Target, a bacterial nucleotidyl transferase of the AbiEii/AbiGii toxin family: MATVKLEAVLIGNAAAALQGAPVTTVDFDFLFRKTPRNMVKLKALAKTLRAMVLRPYYPASDLYRLVREDDGLQVDFMGTIHGVRSFAGLRDRSSTVDVGGATVRVASLIDVVRSKRAARRPRDLAVLDLLEKSLAKASRSKN

Starting binder, an 87-residue minibinder: MSFRERTVRMKVKGGLKLMKKRNPKAYKEYMDAVKKENANVFSEAALQALALKYPKAMFNFMKYLTGFVVGLLFGSEEERKEMLSFI

Computed backbone of the complex, before any changes:
């Protein structure tokens, strides 16, 4: 079986929620390493899913939005995010979470905070206090 | 309705159906907040308010939504059909 597997890490508020922060979202964003090979994998994934690939912020961002109307699939794949220097570093700090019979790699809370601080969007700033409190509590628990 | 609104409604509908079953109190508070805002079926503000008050229910809601997305991305056609029939 020729399975095209794209390595990706869940980021953003969904990642923060799965790390235990008291936040919610209905948007799902994945970070991937943007290489020519991974672009082939992303396009192959979209084709397998019968999803369209949109570029809503072209050329300003590396956001690729996969959408399929008939069952409500919408997922963003990002080649870069603010505040994080490398995919490998973010992946190494990430954890694997069980989500009902499947698993997903989830960014650490510290990387979500770094990204939101660097982006400084009003939406991100609105939740930063909650996330930073969650991060501080997690640090104290380890001690 | 816009494309984003349709896809959001499908994900939220499924998560709300599960919330109604597992925590009817949280579900009722969400639906009351949506109604008071004169919103459709979706309110980010109402969901965020529930995350503070019902942290376990909202963690389970987020697990469901994440599992829904991962299932659509990597699930078999049969598994996707079963998931969509639930909502």
């Amino acid at each position: 079986m020729a399975t095209v597997k794209l390595e990706a890490v869940l980021i953003g508020n969904a990642a923060a929620a799965l790390q235990g922060a008291p936040v919610t979202t209905v948007d799902f964003d994945f970070l991937f390493r943007k290489t020519p090979r991974n672009m082939v994998k992303l396009k192959a994934l979209a084709k397998t899913l019968r999803a369209m690939v949109l570029r809503p912020y072209y050329p300003a961002s590396d956001l690729y939005r996969l959408v399929r109307e008939d069952d409500g699939l919408q997922v963003d794949f990002m080649g870069t995010i603010h505040g994080v220097r490398s995919f490998a570093g973010l992946r190494d700090r990430s954890s694997t979470v069980d989500v009902g019979g499947a698993t997903v790699r989830v960014a650490s809370l510290i990387d979500v905070v770094r990204s939101k601080r660097a982006a400084r969007r009003p939406r991100d700033l609105a939740v930063l206090d909650l996330l930073e409190k969650s991060l501080a509590k997690a640090s104290r628990s380890k001690n | 309705m816009s494309f984003r609104e349709r896809t959001v409604r499908m994900k939220v509908k499924g998560g709300l159906k599960l919330m109604k079953k597992r925590n009817p109190k949280a579900y009722k508070e969400y639906m009351d907040a949506v109604k008071k805002e004169n919103a459709n079926v979706f309110s980010e503000a109402a969901l965020q308010a529930l995350a503070l008050k019902y942290p376990k229910a909202m963690f389970n809601f987020m697990k469901y939504l994440t599992g829904f997305v991962v299932g659509l991305l990597f699930g078999s056609e049969e598994e996707r059909k079963e998931m969509l029939s639930f909502i």

The site combined a hydrophobic patch, including the target's Leu18, Phe28, Phe30 and Val75, with an exposed loop from Pro22 to Asp27 and an acidic turn from Glu69 to Asp71. The binder laid helix 4 across the patch, helix 3 against the loop and helix 1 between the loop and the turn. All structures and binding effects here were computed, not measured, and could be mistaken.

Each trial was compared with the template, the best design up to that point, which at first was the starting binder.

Predicted engagement of the target by the F3Q variant was about unchanged. In helix 1, Phe3 had rested on the target's Val67, Arg68 and Glu69. Glutamine instead lay along Asp70 to Gly72 and hydrogen-bonded to the Asp70 backbone, apparently an even trade of aromatic packing for a polar contact.

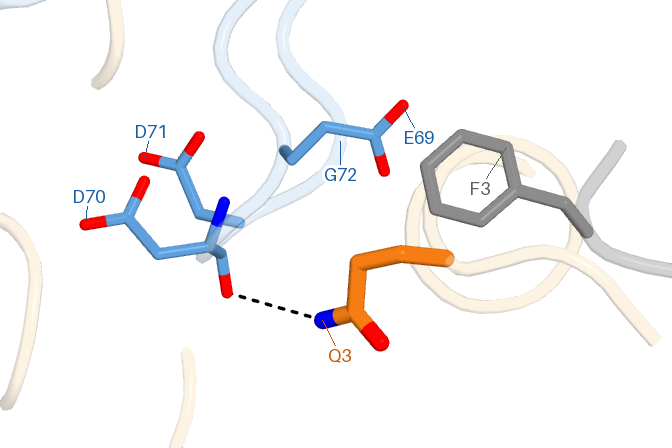
F3Q near the target's Glu69 to Gly72, with the old side chain overlaid in gray, the new one in orange and target residues in blue. Throughout, dashed lines are the polar contacts of just the one model drawn; the text goes by what most predictions agree on, which may be fewer bonds.

The binder was next changed by Q48M/L73Y, and predicted binding suffered. Gln48 in helix 3 had hydrogen-bonded to the backbone of the target's Pro22 and Thr24, whereas methionine, lacking the amide, only grazed that loop. In helix 4, the bulkier Tyr73 left the target's Phe30 and Phe77 and reached Leu49 and Leu66, bonding to the latter's backbone. Either change could have been responsible.

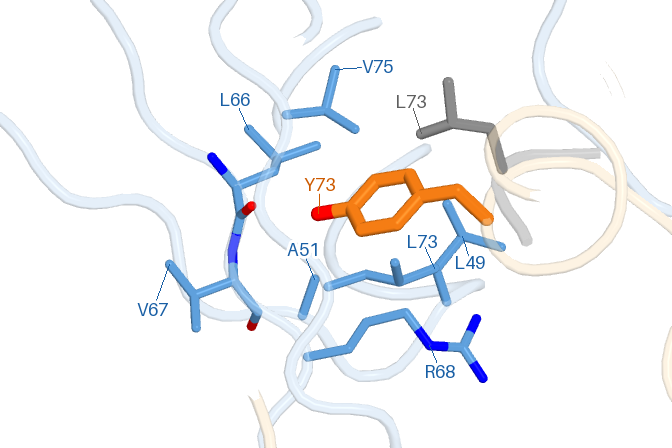
L73Y among the target's Leu49, Leu66, Leu73 and Val75.

F59M, compared with the template, was predicted to preserve affinity. Phe59 in helix 4 had covered the target's Ala17 and Leu18, and methionine kept only Leu18. A flexible hydrophobic side chain seemed sufficient there.

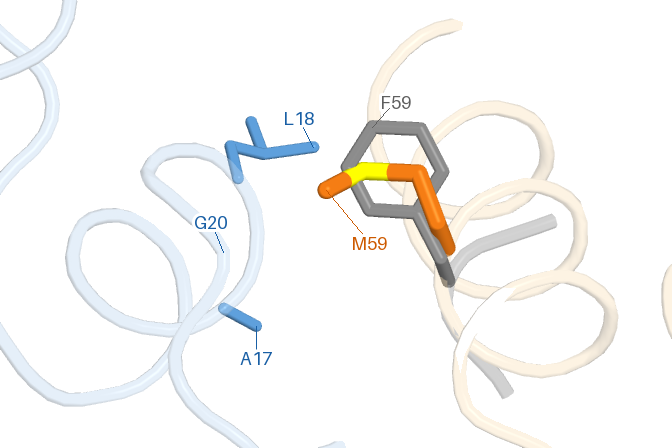
F59M beside the target's Ala17, Leu18 and Gly20.

F3R yielded a binder computed to be roughly equivalent to the template. Arginine gave up the phenylalanine's packing, hydrogen-bonded to the backbone of the target's Glu69 and leaned on Asp70. Despite the acidic surroundings, it formed no salt bridge.

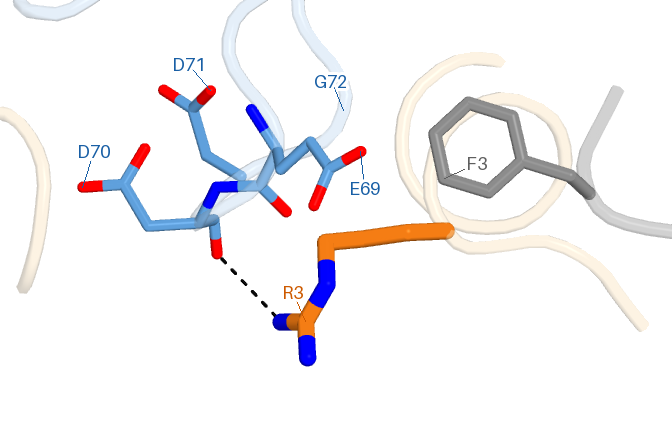
F3R, old and new overlaid, by the target's Glu69 to Gly72.

In the modelled complex, the L84M variant bound about as favorably as the template. Both side chains at this helix 5 position touched the target's Asp71, so little changed locally.

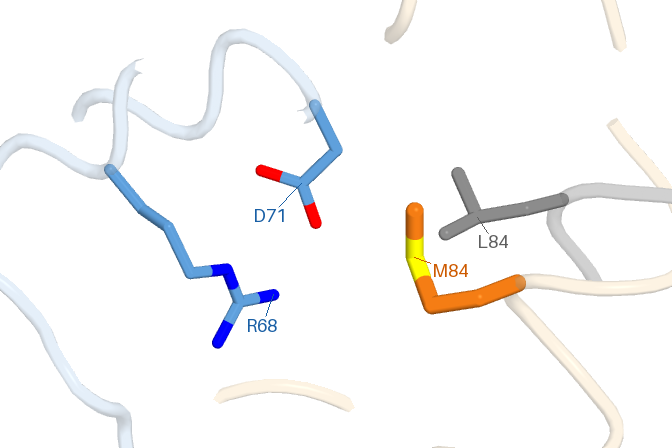
L84M near the target's Arg68 and Asp71.

Predicted engagement by the A51V/K63N variant fell sharply. Ala51 in helix 3 had sat against the target's Val23, but valine met Thr24 in a shifted pose that lost the salt bridges from the binder's Arg4 and Arg6. Position 63 in helix 4 only brushed the target with either residue. The branched valine may have crowded the loop, though it was never tested alone.

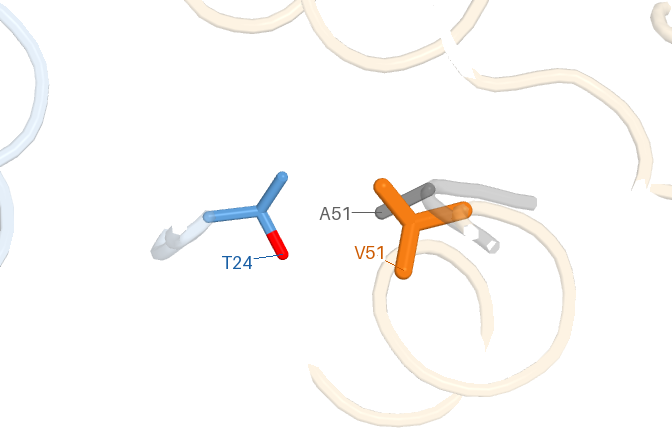
A51V, old and new overlaid, beside the target's Thr24.

Changing the binder by E77D had no net effect on predicted binding. Neither acid at this helix 5 position made a lasting target contact. The salt bridge from the binder's Arg6 to the target's Glu69 disappeared, as it had with F3Q, F3R and L84M, suggesting it was dispensable.

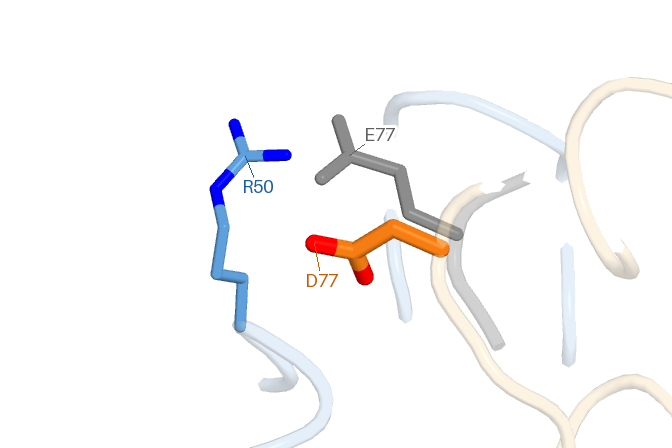
E77D with the target's Arg50.

T7S was predicted to enhance affinity. Thr7 in helix 1 had packed against the target's Gly72 and Gln74. Serine stayed on Gly72 and added a hydrogen bond to its backbone, perhaps because dropping the methyl group let the hydroxyl approach more easily. This variant became the template.

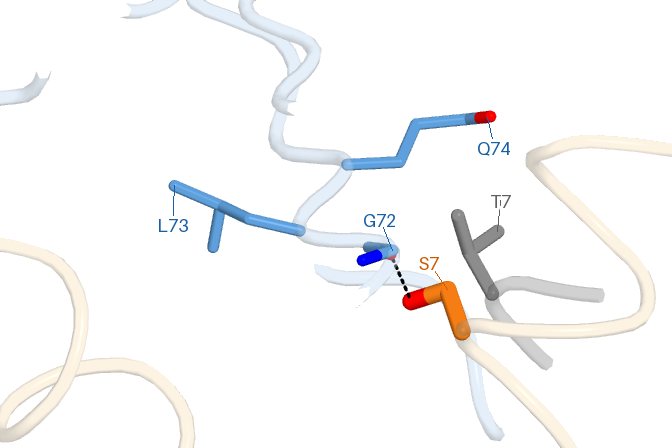
T7S beside the target's Gly72, Leu73 and Gln74.

Applied to that template, Q48R/L72Y yielded a looser predicted binder. Arg48 lost the glutamine's two backbone hydrogen bonds and scarcely reached the target's Thr24. In helix 4, Tyr72 kept the leucine's contact with the target's Leu73 and added Arg68 and a hydrogen bond to Asp71. Losing the Gln48 bonds was a plausible cause, but the pair could not be separated.

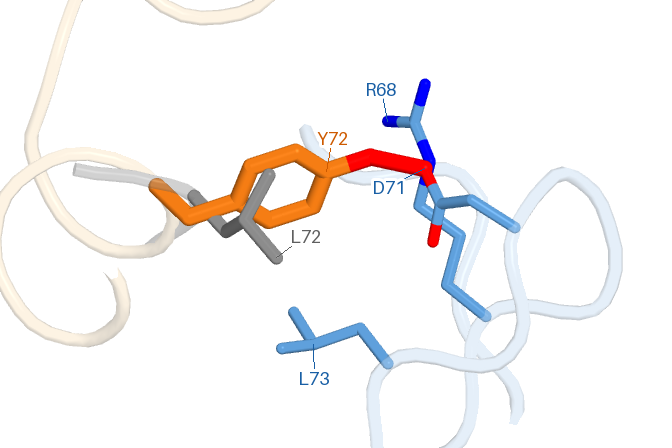
L72Y among the target's Arg68, Asp71 and Leu73.

The T66H/L72F variant bound far less favorably in the models, and no reliable pose emerged. In the template, Thr66 of helix 4 nestled among the target's Leu18, Phe28 and Val99, while Leu72 touched the target's Leu73. A polar histidine ring might not have fitted that hydrophobic hollow, but without a pose this was conjecture, and Phe72 could have contributed.

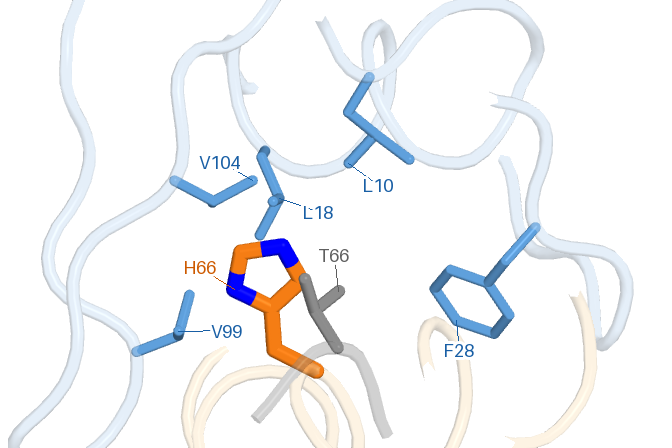
T66H laid onto the template's pose, near the target's Leu18, Phe28 and Val99.

Engagement by the L47W variant was predicted to drop steeply. Leu47 in helix 3 had touched only the target's Thr24. Tryptophan hydrogen-bonded to it and spread over Thr25 and Val26, but the pose shifted, breaking the binder's Arg4 salt bridge and Ser7 hydrogen bond. The large ring seemed to gain local contact at the expense of helix 1.

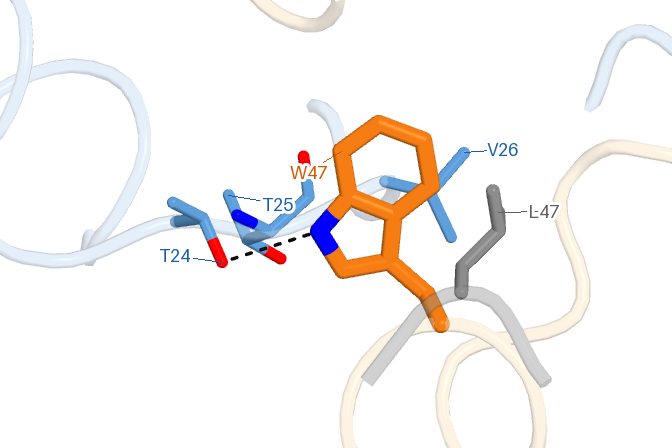
L47W, old and new overlaid, against the target's Thr24, Thr25 and Val26.

The binder was then changed by F59Q/L73I, and a large predicted impairment followed. Gln59 abandoned the target's Leu18 and barely reached Gly20, while Ile73 kept the leucine's partners, Phe30, Val75 and Phe77, and added Leu45. The pose moved, again costing the Arg4 and Ser7 interactions. Since methionine had been tolerated at 59, a polar residue there was suspect, though isoleucine may have shared the blame.

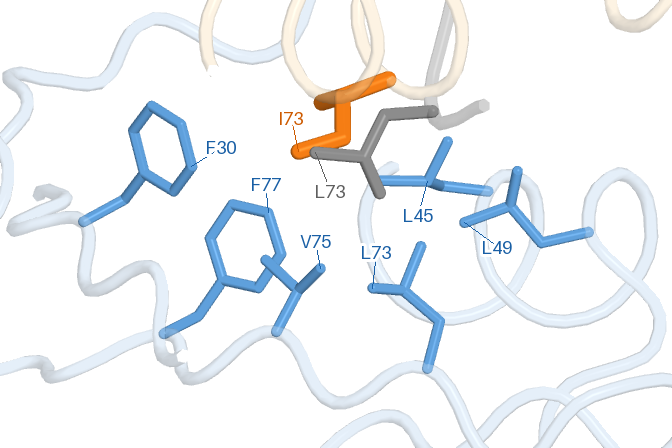
L73I among the target's Phe30, Leu45, Val75 and Phe77.

S76T was expected to leave affinity about where it was. This position, in the binder's loop after helix 4, had no stable contact with the target before or after.

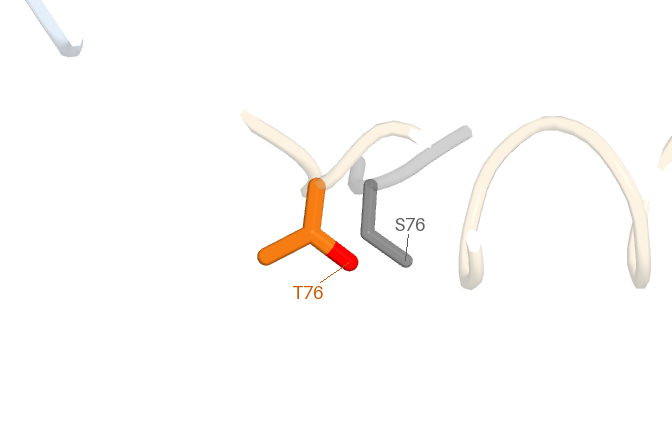
S76T, with no target residue close enough to draw.

T66S gave a predicted binder on a par with the template. Serine kept the threonine's contacts with the target's Leu18, Phe28 and Val99, so the methyl group appeared unnecessary in that hollow.

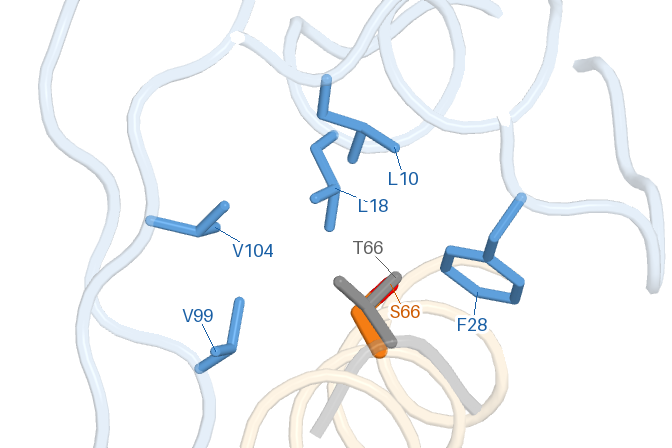
T66S among the target's Leu18, Phe28 and Val99.

In the computed complex, the G67A/L73I variant bound less favorably than the template and adopted a different pose. In helix 4, Ala67 skimmed the target's Val99, as glycine had, and also Gly100, while Ile73 retained Phe30, Val75 and Phe77. These contacts did not explain the decline or single out either change.

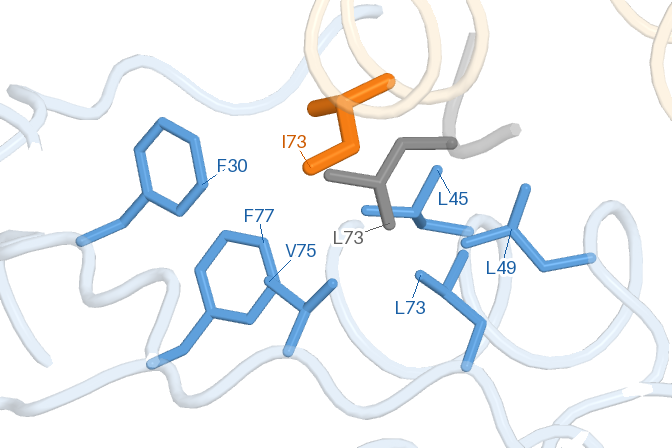
L73I near the target's Phe30, Val75 and Phe77.

Predicted engagement by the L65K variant weakened greatly. Leu65 in helix 4 had bridged the target's Val26 and Phe28. Lysine kept only Phe28, and the binder's Ala51 and Leu52 also lost packing. Placing a charge against this hydrophobic surface was probably costly.

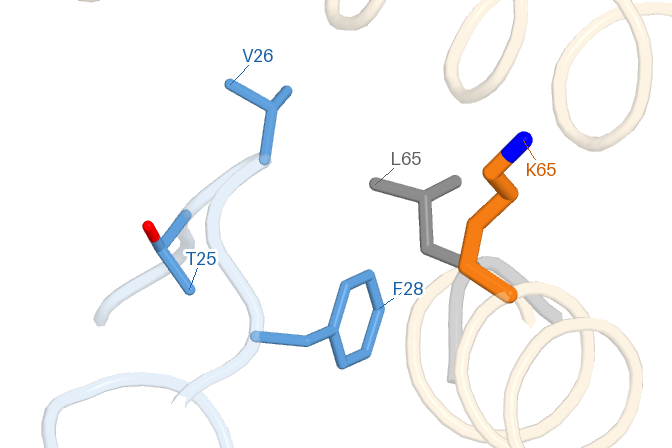
L65K beside the target's Thr25, Val26 and Phe28.

Changing the binder by V69P impaired predicted binding. Proline still touched the target's Phe28, as valine had, but neighboring contacts rearranged and the binder's Leu65 left the target's Val26. Proline cannot donate a backbone hydrogen bond, so it may have distorted helix 4.

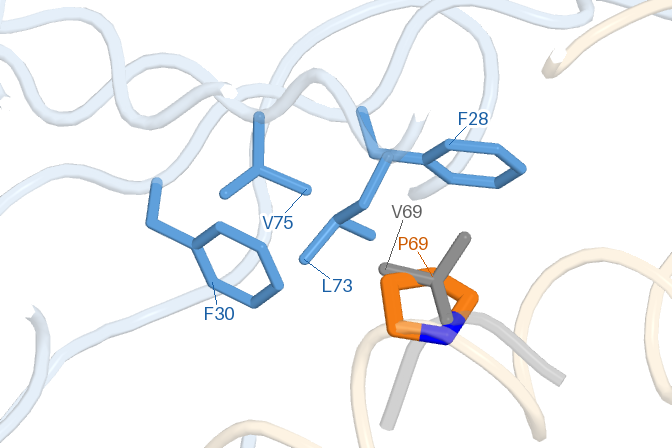
V69P near the target's Phe28, Phe30, Leu73 and Val75.

E77Q was predicted to maintain affinity. Position 77 again stayed clear of steady target contact, and removing its charge seemed to matter as little as shortening it had.

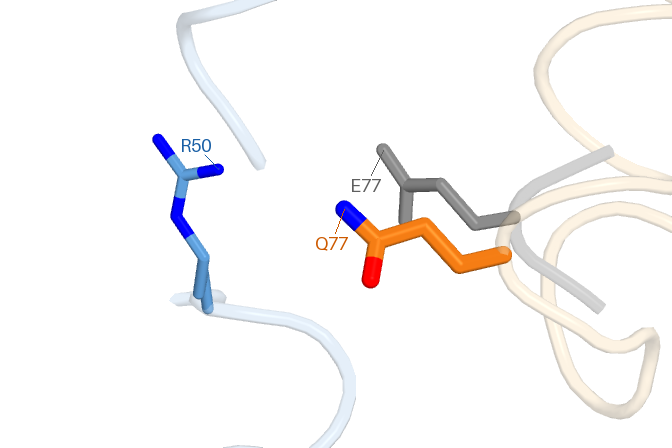
E77Q with the target's Arg50.

K11F/N38K yielded a much tighter predicted binder and became the template. Lys11 in helix 1 had lain on the target's Val26 and Phe28, hydrogen-bonding to the Val26 backbone. Phenylalanine gave up that bond, kept both packing partners and added the target's Leu73, which the binder's Met10 now also reached. Position 38, in a loop, made no lasting contact either way. An aromatic ring replacing a charge on hydrophobic surface was the likelier explanation, although neither change was tested alone.

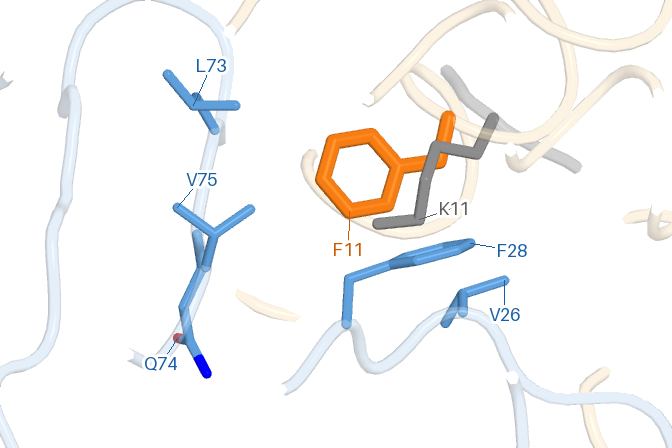
K11F among the target's Val26, Phe28 and Leu73.

The best design overall carried T7S/K11F/N38K, was predicted to bind far better than the start and had a confidently modelled interface: MSFRERSVRMFVKGGLKLMKKRNPKAYKEYMDAVKKEKANVFSEAALQALALKYPKAMFNFMKYLTGFVVGLLFGSEEERKEMLSFI

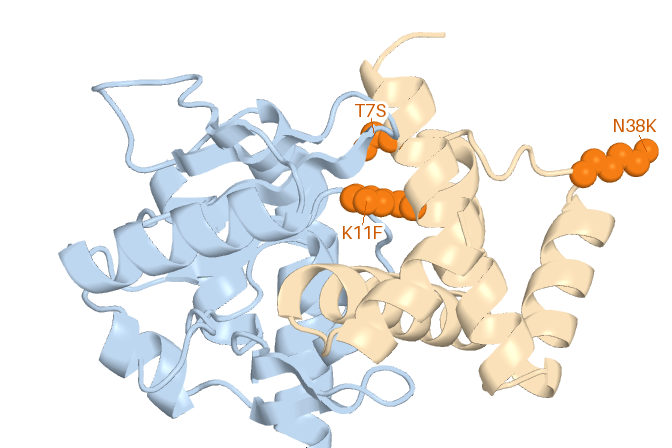
The final complex, with the target in pale blue, the binder in pale orange and side chains that differ from the start as orange spheres.

Taken together, the predictions favored hydrophobic coverage of the target's Phe28 and its surroundings. Binder helix 4 supplied most of it: phenylalanine or methionine at 59, Met62, Leu65, a small threonine or serine at 66, Val69, and Leu73, which was only ever replaced in pairs that fared worse. Phenylalanine at 11, seen only alongside Lys38, extended that coverage from helix 1.

Around the patch, the models favored polar side chains that reached the target's backbone, namely Ser7 to Gly72 and, on evidence from paired changes, Gln48 to Pro22 and Thr24. Binder positions 3, 76, 77 and 84 tolerated what was tried. The predictions argued against a positive charge at 65, proline at 69 and tryptophan at 47, and less certainly against added bulk at 51 or 66 and a polar residue at 59.